# Mutating a nanobody against a ribbon-helix-helix protein

The target was a ribbon-helix-helix domain-containing protein from Rhodospirillales, possibly a single domain of it, and the binder was a 126-residue nanobody.

Target sequence: MSADLSSDRLRKNITIGERRTSVSLERQVWDGLIDICRREEFSVDDLCTDIEKFRRESSMSSSLRVFLLTYFRLTAEYVEGELNRKSPAGIGAGLGQPPQQPFPSLYDKAMEKFAADQRRYAKG

Starting nanobody: QVQLQESGGGLVQAGGSLRLSCAASGSISSIDIMGWYRQAPGKEREFVAGINSSGKTLYADSVKGRFTISRDNAKNTVYLQMNSLKPEDTAVYYCAVLRNVTAVRVLLNSEYVDYWGQGTQVTVSS

Backbone model:
Amino acid sequence: MSADLSSDRLRKNITIGERRTSVSLERQVWDGLIDICRREEFSVDDLCTDIEKFRRESSMSSSLRVFLLTYFRLTAEYVEGELNRKSPAGIGAGLGQPPQQPFPSLYDKAMEKFAADQRRYAKG
Amino acid sequence: QVQLQESGGGLVQAGGSLRLSCAASGSISSIDIMGWYRQAPGKEREFVAGINSSGKTLYADSVKGRFTISRDNAKNTVYLQMNSLKPEDTAVYYCAVLRNVTAVRVLLNSEYVDYWGQGTQVTVSS
């Protein structure tokens, strides 16, 4: 099934800043980006506008895929780190304090990582 | 170029209030984040509050409930109402502008600030 590597993409019109453009991505990627937008309480247009500010040589589609992966990898690493840090012998002393605080947004950290990677690939 | 004019700093007793203003002029687009940072002597500049053009806000934990950020898009002016001031709020307060970005959280990295104000001193005495 060689066509699966180039499977059909869903094209959506988006507004980036003050201009309109078209972005084509796999359904699963759109679903993940929408999940980010729901968690961060902004629109897909807002996300794409921010990605465009820091995008350098990567295409918008590629940038959105990489950002999606970056965001959820950082989220997973944060959760794992919190569980390890709060689970040691000290957890018994704070037993009445499970991690009930809202999960903190990692959008700024994900954007920072994305922007740093974009700078690394840019050649002057 | 964007020029930022800050005002409203000064000396106030603990428990008091101040209102900072920052007017932006020049080439301001409609998709900008405006906000405030502060820097106490010997400390790094730290985020205080930000607001985007649709009115979404973000506050540092240390100021939540005491400070309120607002903006007047027609005047490209951002305001910081500072209530219940404490001596640890003493700092130079800097206006900050980000262009072409929507999520206020991007302002949390000061490296991304496009324009800084000159700063206004806020001193809170006991």

The target site was mostly helical and rich in acids, including D46, D50, D108 and E112, alongside K53 and the aromatic F42, F54 and Y107. Numbering is sequential along each chain rather than by an antibody convention, and all mutations are in the binder. The structures and binding outcomes below were computed, not measured.

## Step 1: R105L

The R105L variant was predicted to be a much weaker binder than the starting design. In CDR3, R105 had formed a salt bridge with target D108 and hydrogen-bonded to target S105. Leucine can do neither, which may explain why the variant could not be placed reliably.

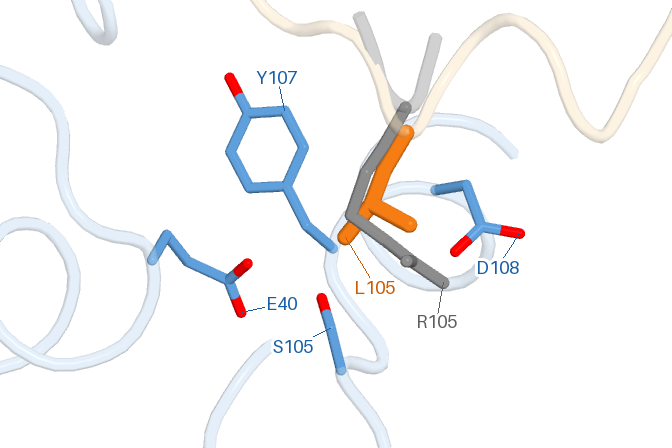
R105L overlaid on the earlier pose near target S105 and D108, with the old side chain gray, the new one orange and target residues blue. Throughout, dashed lines are the polar contacts of just the one model drawn; some don't hold up in repeat predictions, and the text doesn't count them.

## Step 2: K56I

Predicted affinity for K56I fell sharply, leaving no dependable binding mode. K56, in CDR2, had hydrogen-bonded to the backbone of target E41. Isoleucine's side chain has no donor and probably suited this acidic edge poorly.

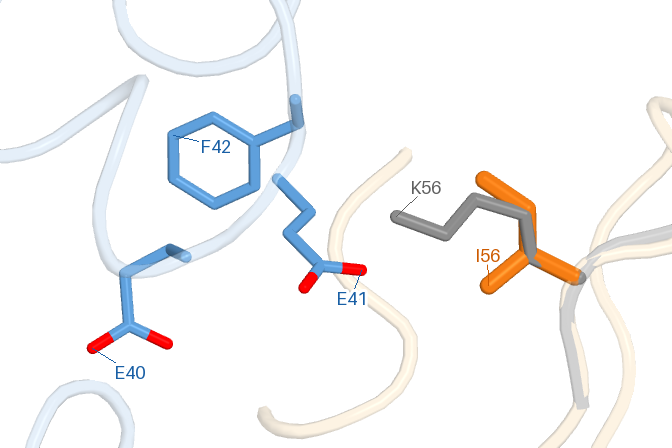
K56I overlaid on the earlier pose near target E40, E41 and F42.

## Step 3: L98M/V101T/L108K/D114H

L98M/V101T/L108K/D114H gave far weaker computed binding and an uncertain complex. Among these CDR3 residues, L98 had grazed target K53, V101 had rested against D50 and K53, and L108 against D108. Replacing D114 removed the acid from a salt bridge with target K53, a plausible cost that was not isolated.

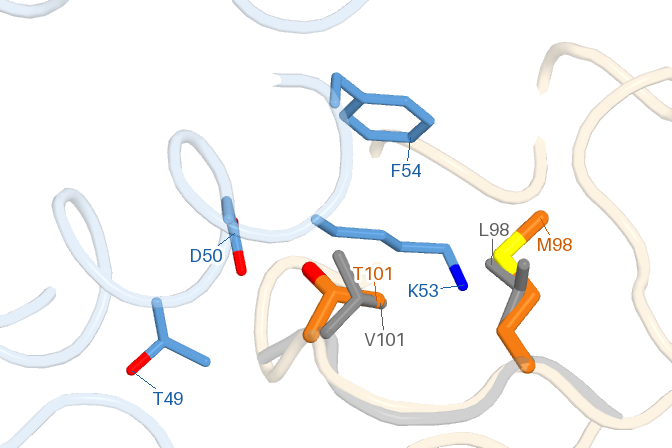
V101T and L98M overlaid on the earlier pose near target D50, K53 and F54.

## Step 4: L98Y

For L98Y, modelled binding was much lower, with no settled position on the target. L98 had only brushed target K53, so the contacts did not explain the loss. The larger ring may have disturbed the base of CDR3.

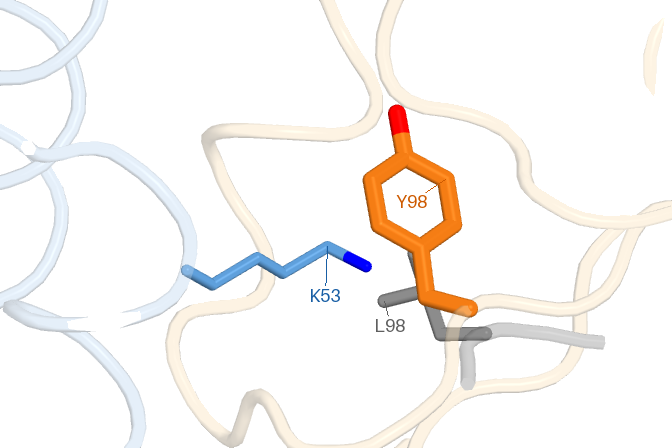
L98Y near target K53.

## Step 5: I31V/L98V/R99F/V101I

With I31V/L98V/R99F/V101I, predicted binding dropped steeply and the pose became unreliable. I31, in CDR1, had no persistent target contact, and L98 very little. R99 had hydrogen-bonded through its backbone to target K53, while V101 lay against D50 and K53. The individual effects could not be separated.

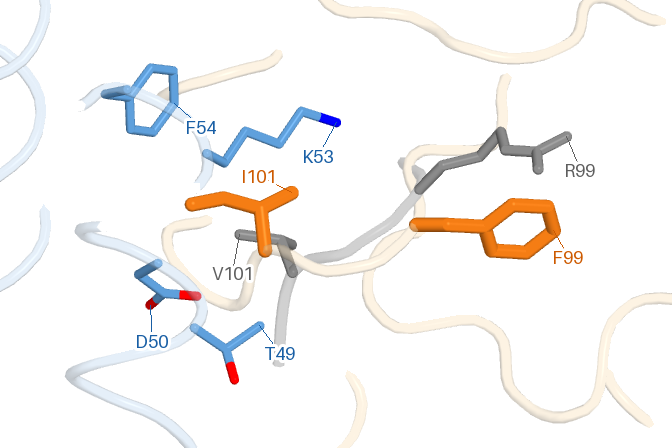
V101I and R99F near target T49, D50, K53 and F54.

## Step 6: N100L/R105Q

The predicted consequence of N100L/R105Q was greatly weakened binding, without a credible pose. N100 had only skimmed target T49 and K53. Glutamine at 105 can hydrogen-bond but lacks the charge to pair with target D108, consistent with step 1, although N100L may also have contributed.

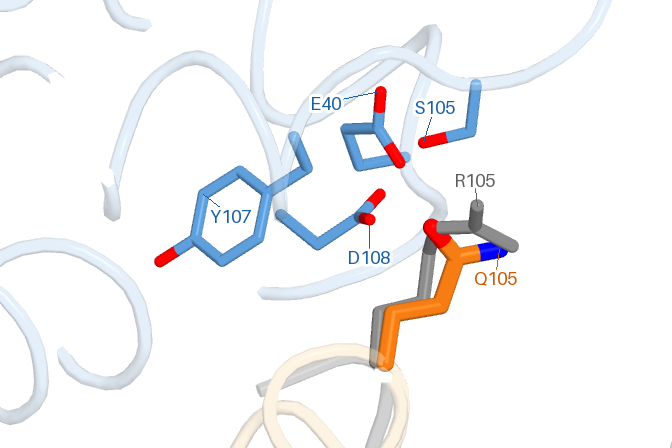
R105Q overlaid on the earlier pose near target S105, Y107 and D108.

## Step 7: I31N/Y112R

The I31N/Y112R variant was modelled as a far weaker binder with no clear placement. I31 had made no lasting contact, whereas Y112 in CDR3 had lain against target F54 and E112. Arginine might complement that glutamate, but it was possibly a poor partner for the phenylalanine.

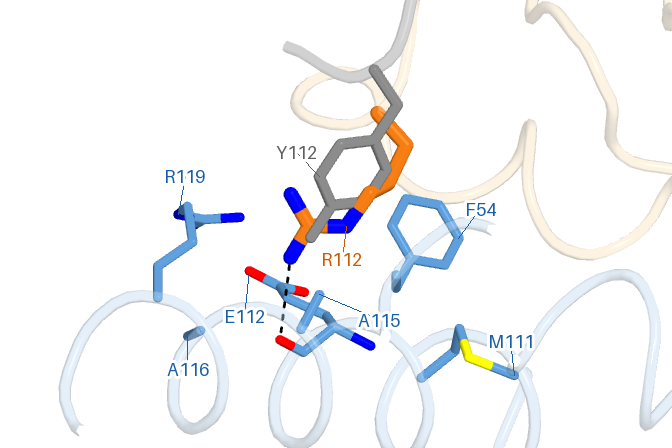
Y112R near target F54, M111, E112 and A115.

## Step 8: S54D/T102R/L108P/N109S

Predicted affinity for S54D/T102R/L108P/N109S went down sharply, and no trustworthy complex emerged. S54 in CDR2 had no regular partner. In CDR3, T102 had contacted target D46 and hydrogen-bonded through its backbone to D50, L108 had touched target D108, and N109 had hydrogen-bonded to target E112. Proline may have distorted the loop, but any of the mutations could have mattered.

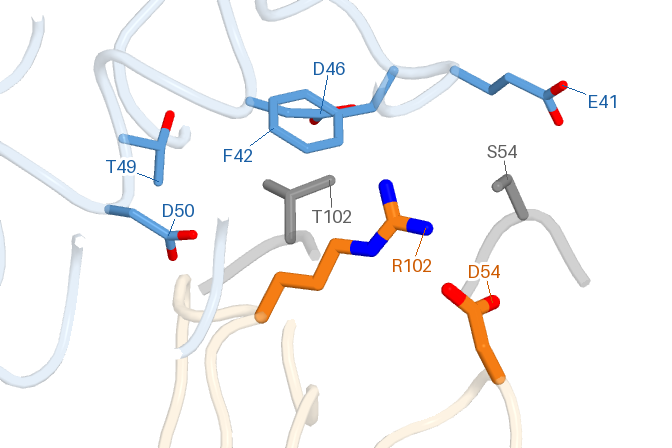
T102R and S54D near target E41, F42, D46 and D50.

## Step 9: R99K/N100G

R99K/N100G gave tighter computed binding and became the best design so far. K99 kept the backbone hydrogen bond to target K53, and G100, like the asparagine, only skimmed T49 and K53. Elsewhere, binder V106 gained contact with target Y107. Glycine's flexibility may have let CDR3 settle better, though neither mutation was tested alone.

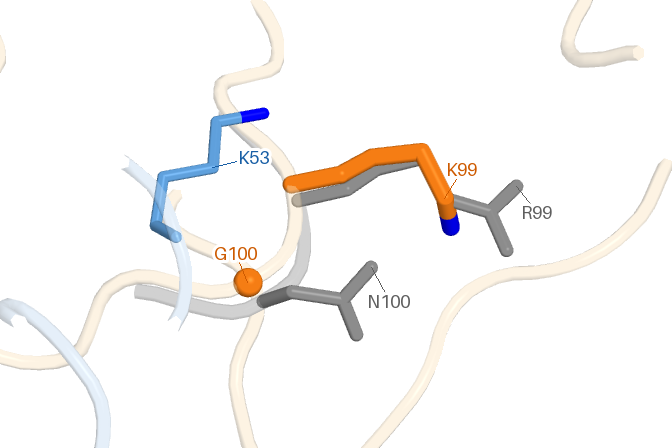
N100G and R99K near target K53.

## Step 10: T102H

For T102H, predicted binding was far lower than for the step 9 design. Histidine retained contact with target D46 and T49 and the backbone hydrogen bond to D50, but lost threonine's other hydrogen bonds to D46 and D50. Binder R105 also traded its salt bridge with target D108 for one with E40, and binder E111 approached the like-charged target E112. In this background, the ring apparently unsettled the loop.

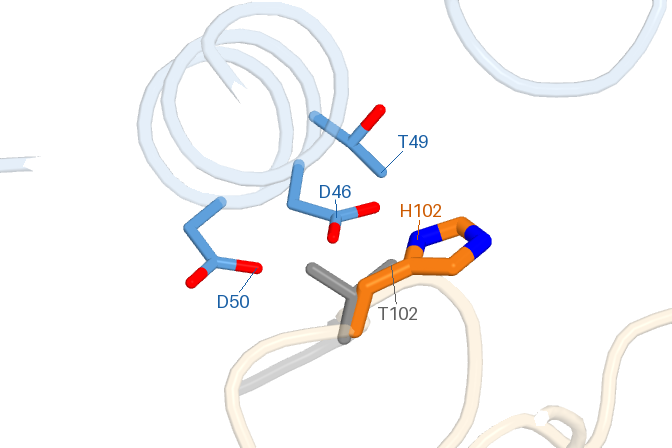
T102H near target D46, T49 and D50.

## Step 11: R105L

With R105L, now in the step 9 design, modelled binding again collapsed and the pose was uncertain. The arginine had still engaged target S105 and D108, so these polar contacts appeared just as necessary here.

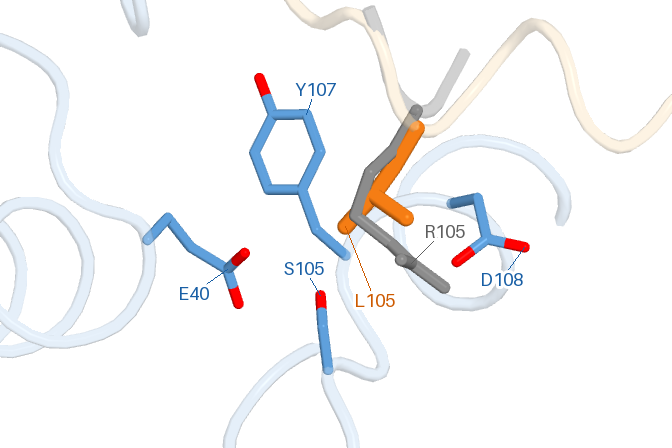
R105L overlaid on the earlier pose near target E40, S105 and D108.

## Step 12: V106I

The predicted consequence of V106I was strengthened binding, and it was carried forward. Isoleucine kept valine's contacts with target F54 and Y107 and also reached D50, as did binder V101. The extra methylene in CDR3 probably filled the space beside the aromatic rings more completely.

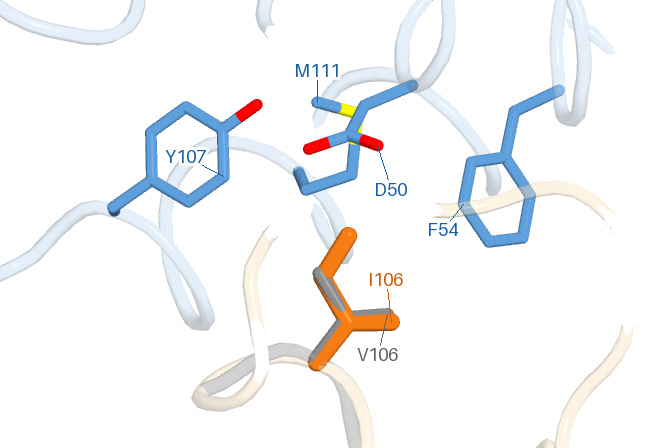
V106I near target D50, F54, Y107 and M111.

## Step 13: I33V/K99R/T102H/Y112L

The I33V/K99R/T102H/Y112L variant was predicted to be a stronger binder and became the best design so far. Position 33 in CDR1 remained without a stable contact, and the restored R99 kept the backbone bond to target K53. H102 lost threonine's extra hydrogen bonds but kept its backbone bond to D50 and now lay against F42 and D46. L112 stayed on target F54 while exchanging E112 for A115.

Binder I106 also reached target M111, and L108 and N109 engaged target D108, while I31 and V101 lost some contacts. No single mutation could be credited, but the contrast with step 10 suggested that histidine's fit depended on the surrounding residues.

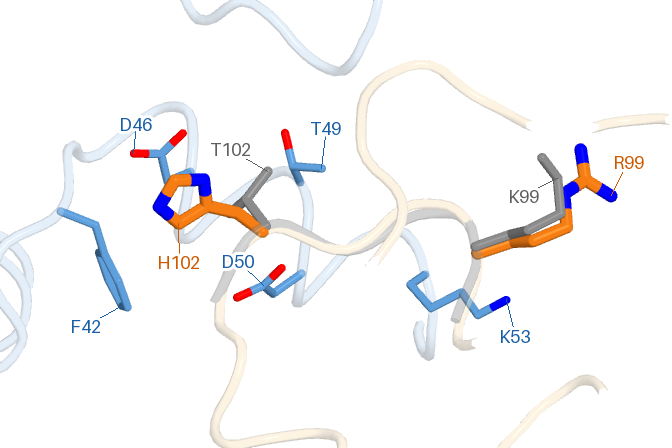
T102H and K99R near target F42, D46, D50 and K53.

## Step 14: R105S

Predicted affinity for R105S went down relative to the step 13 design. Serine made only glancing contact with target S105, Y107 and D108, losing the salt bridge and hydrogen bonds, and binder I106 left target M111. A new hydrogen bond from binder N109 to target E112 apparently did not compensate.

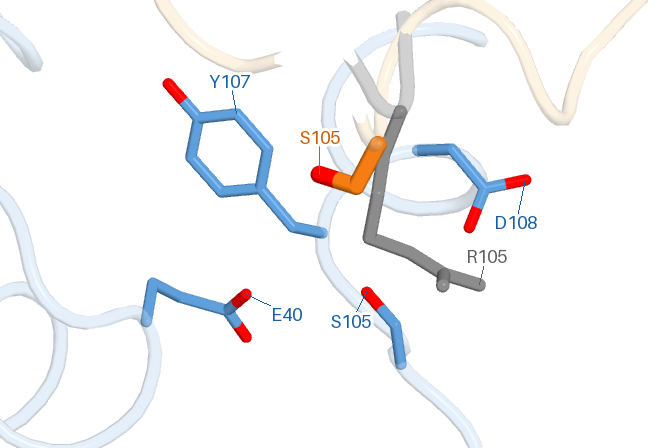
R105S near target S105, Y107 and D108.

## Step 15: L108E

L108E gave weaker computed binding. Leucine had rested against target D108, whereas glutamate placed a like charge beside it. Binder R105 lost its salt bridge to D108 and paired with target E40 instead, suggesting that repulsion had disrupted the neighboring contacts.

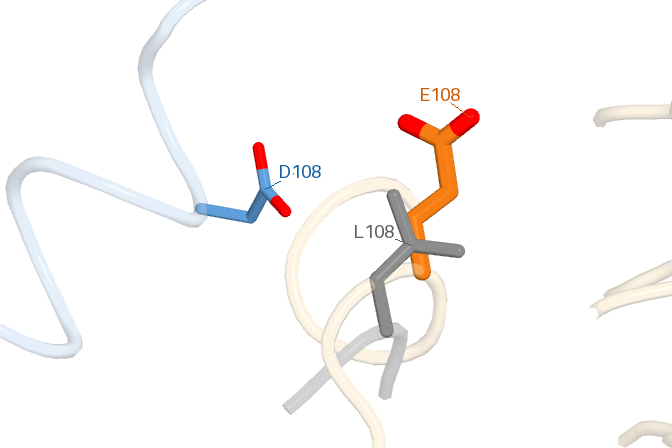
L108E near target D108.

## Step 16: K56Q/R99E

For K56Q/R99E, predicted binding was about steady, and the step 13 design was retained. E99 preserved the hydrogen bond to target K53, presumably because a backbone bond needs no particular side chain. K56 by now only grazed target E41, as did Q56, which may explain why replacing it seemed less costly than in step 2.

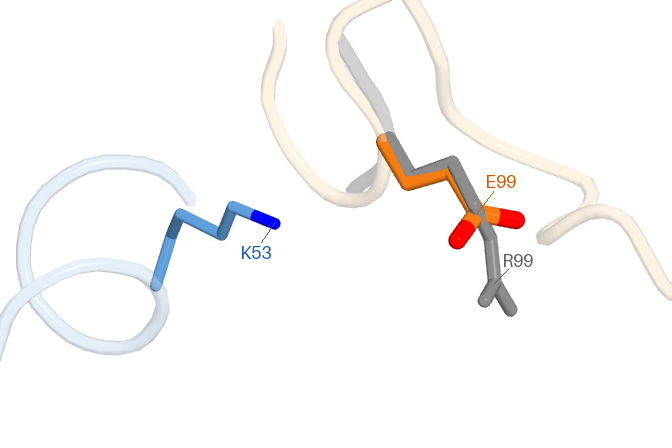
R99E near target K53.

## Step 17: R105Y/L112V

With R105Y/L112V, modelled binding fell steeply and no reliable pose remained. Tyrosine could not reproduce arginine's salt bridge to target D108, and the shorter valine may have reached target F54 and A115 less well than leucine. Either could have contributed.

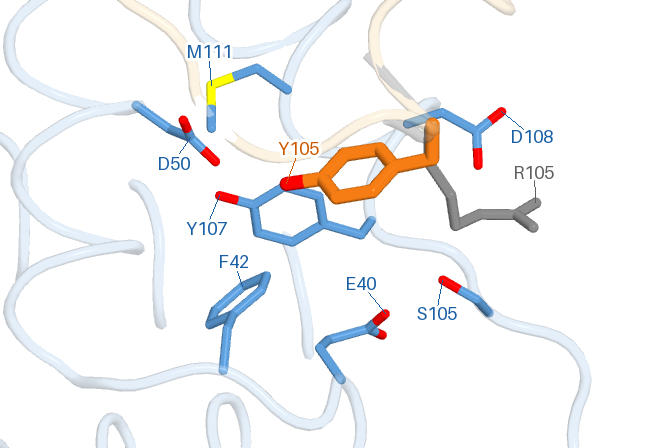
R105Y overlaid on the earlier pose near target S105, Y107 and D108.

## Step 18: I31M/K56R/R105F/D114S

The predicted consequence of I31M/K56R/R105F/D114S was greatly weakened binding, with an unresolved pose. I31 and K56 had made little or no contact, but R105 and D114 had formed salt bridges with target D108 and K53, respectively. Removing both charges was the likeliest cause.

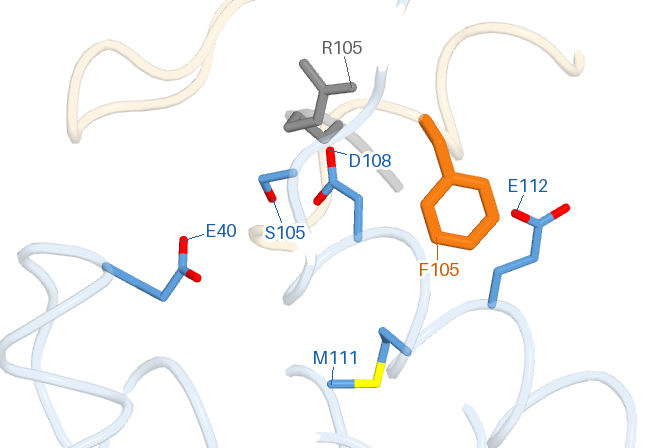
R105F near target E40, S105 and D108.

## The final design and what the target favors

The step 13 design was the best overall, with a confidently modelled interface and far better predicted binding than the start. It carried I33V/N100G/T102H/V106I/Y112L.

Final nanobody: QVQLQESGGGLVQAGGSLRLSCAASGSISSIDVMGWYRQAPGKEREFVAGINSSGKTLYADSVKGRFTISRDNAKNTVYLQMNSLKPEDTAVYYCAVLRGVHAVRILLNSELVDYWGQGTQVTVSS

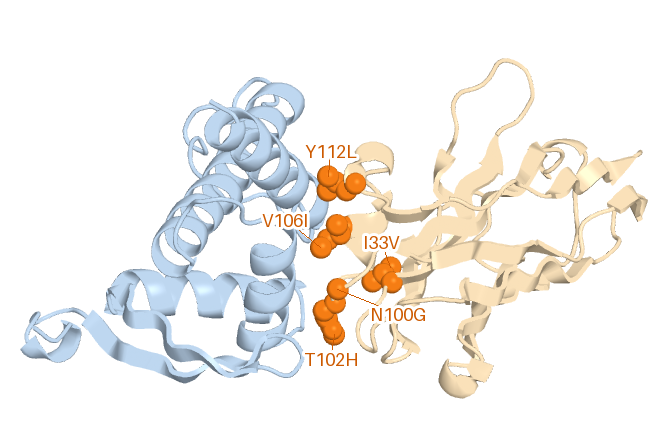
The final complex, with the target pale blue, the binder pale orange and side chains that differ from the start as orange spheres.

The predictions favored an interface carried by CDR3. The clearest preference was for arginine at binder position 105, engaging target S105 and D108; every variant replacing it fared worse. Hydrophobic side chains suited the patch around target F54, with isoleucine at 106 also reaching Y107 and M111, leucine at 112 reaching A115, and valine at 101 alongside. Binder D114 supplied an acid for target K53, although its value was never isolated.

Backbone hydrogen bonds from binder 102 and 103 held target D50, and that from 99 held K53. Position 99 accepted arginine, lysine or glutamate next to glycine at 100, whereas histidine at 102 was favored only in combination with other mutations. The predictions argued against an acid at binder 108, tyrosine at 98 and, at least while lysine bonded to target E41, isoleucine at 56.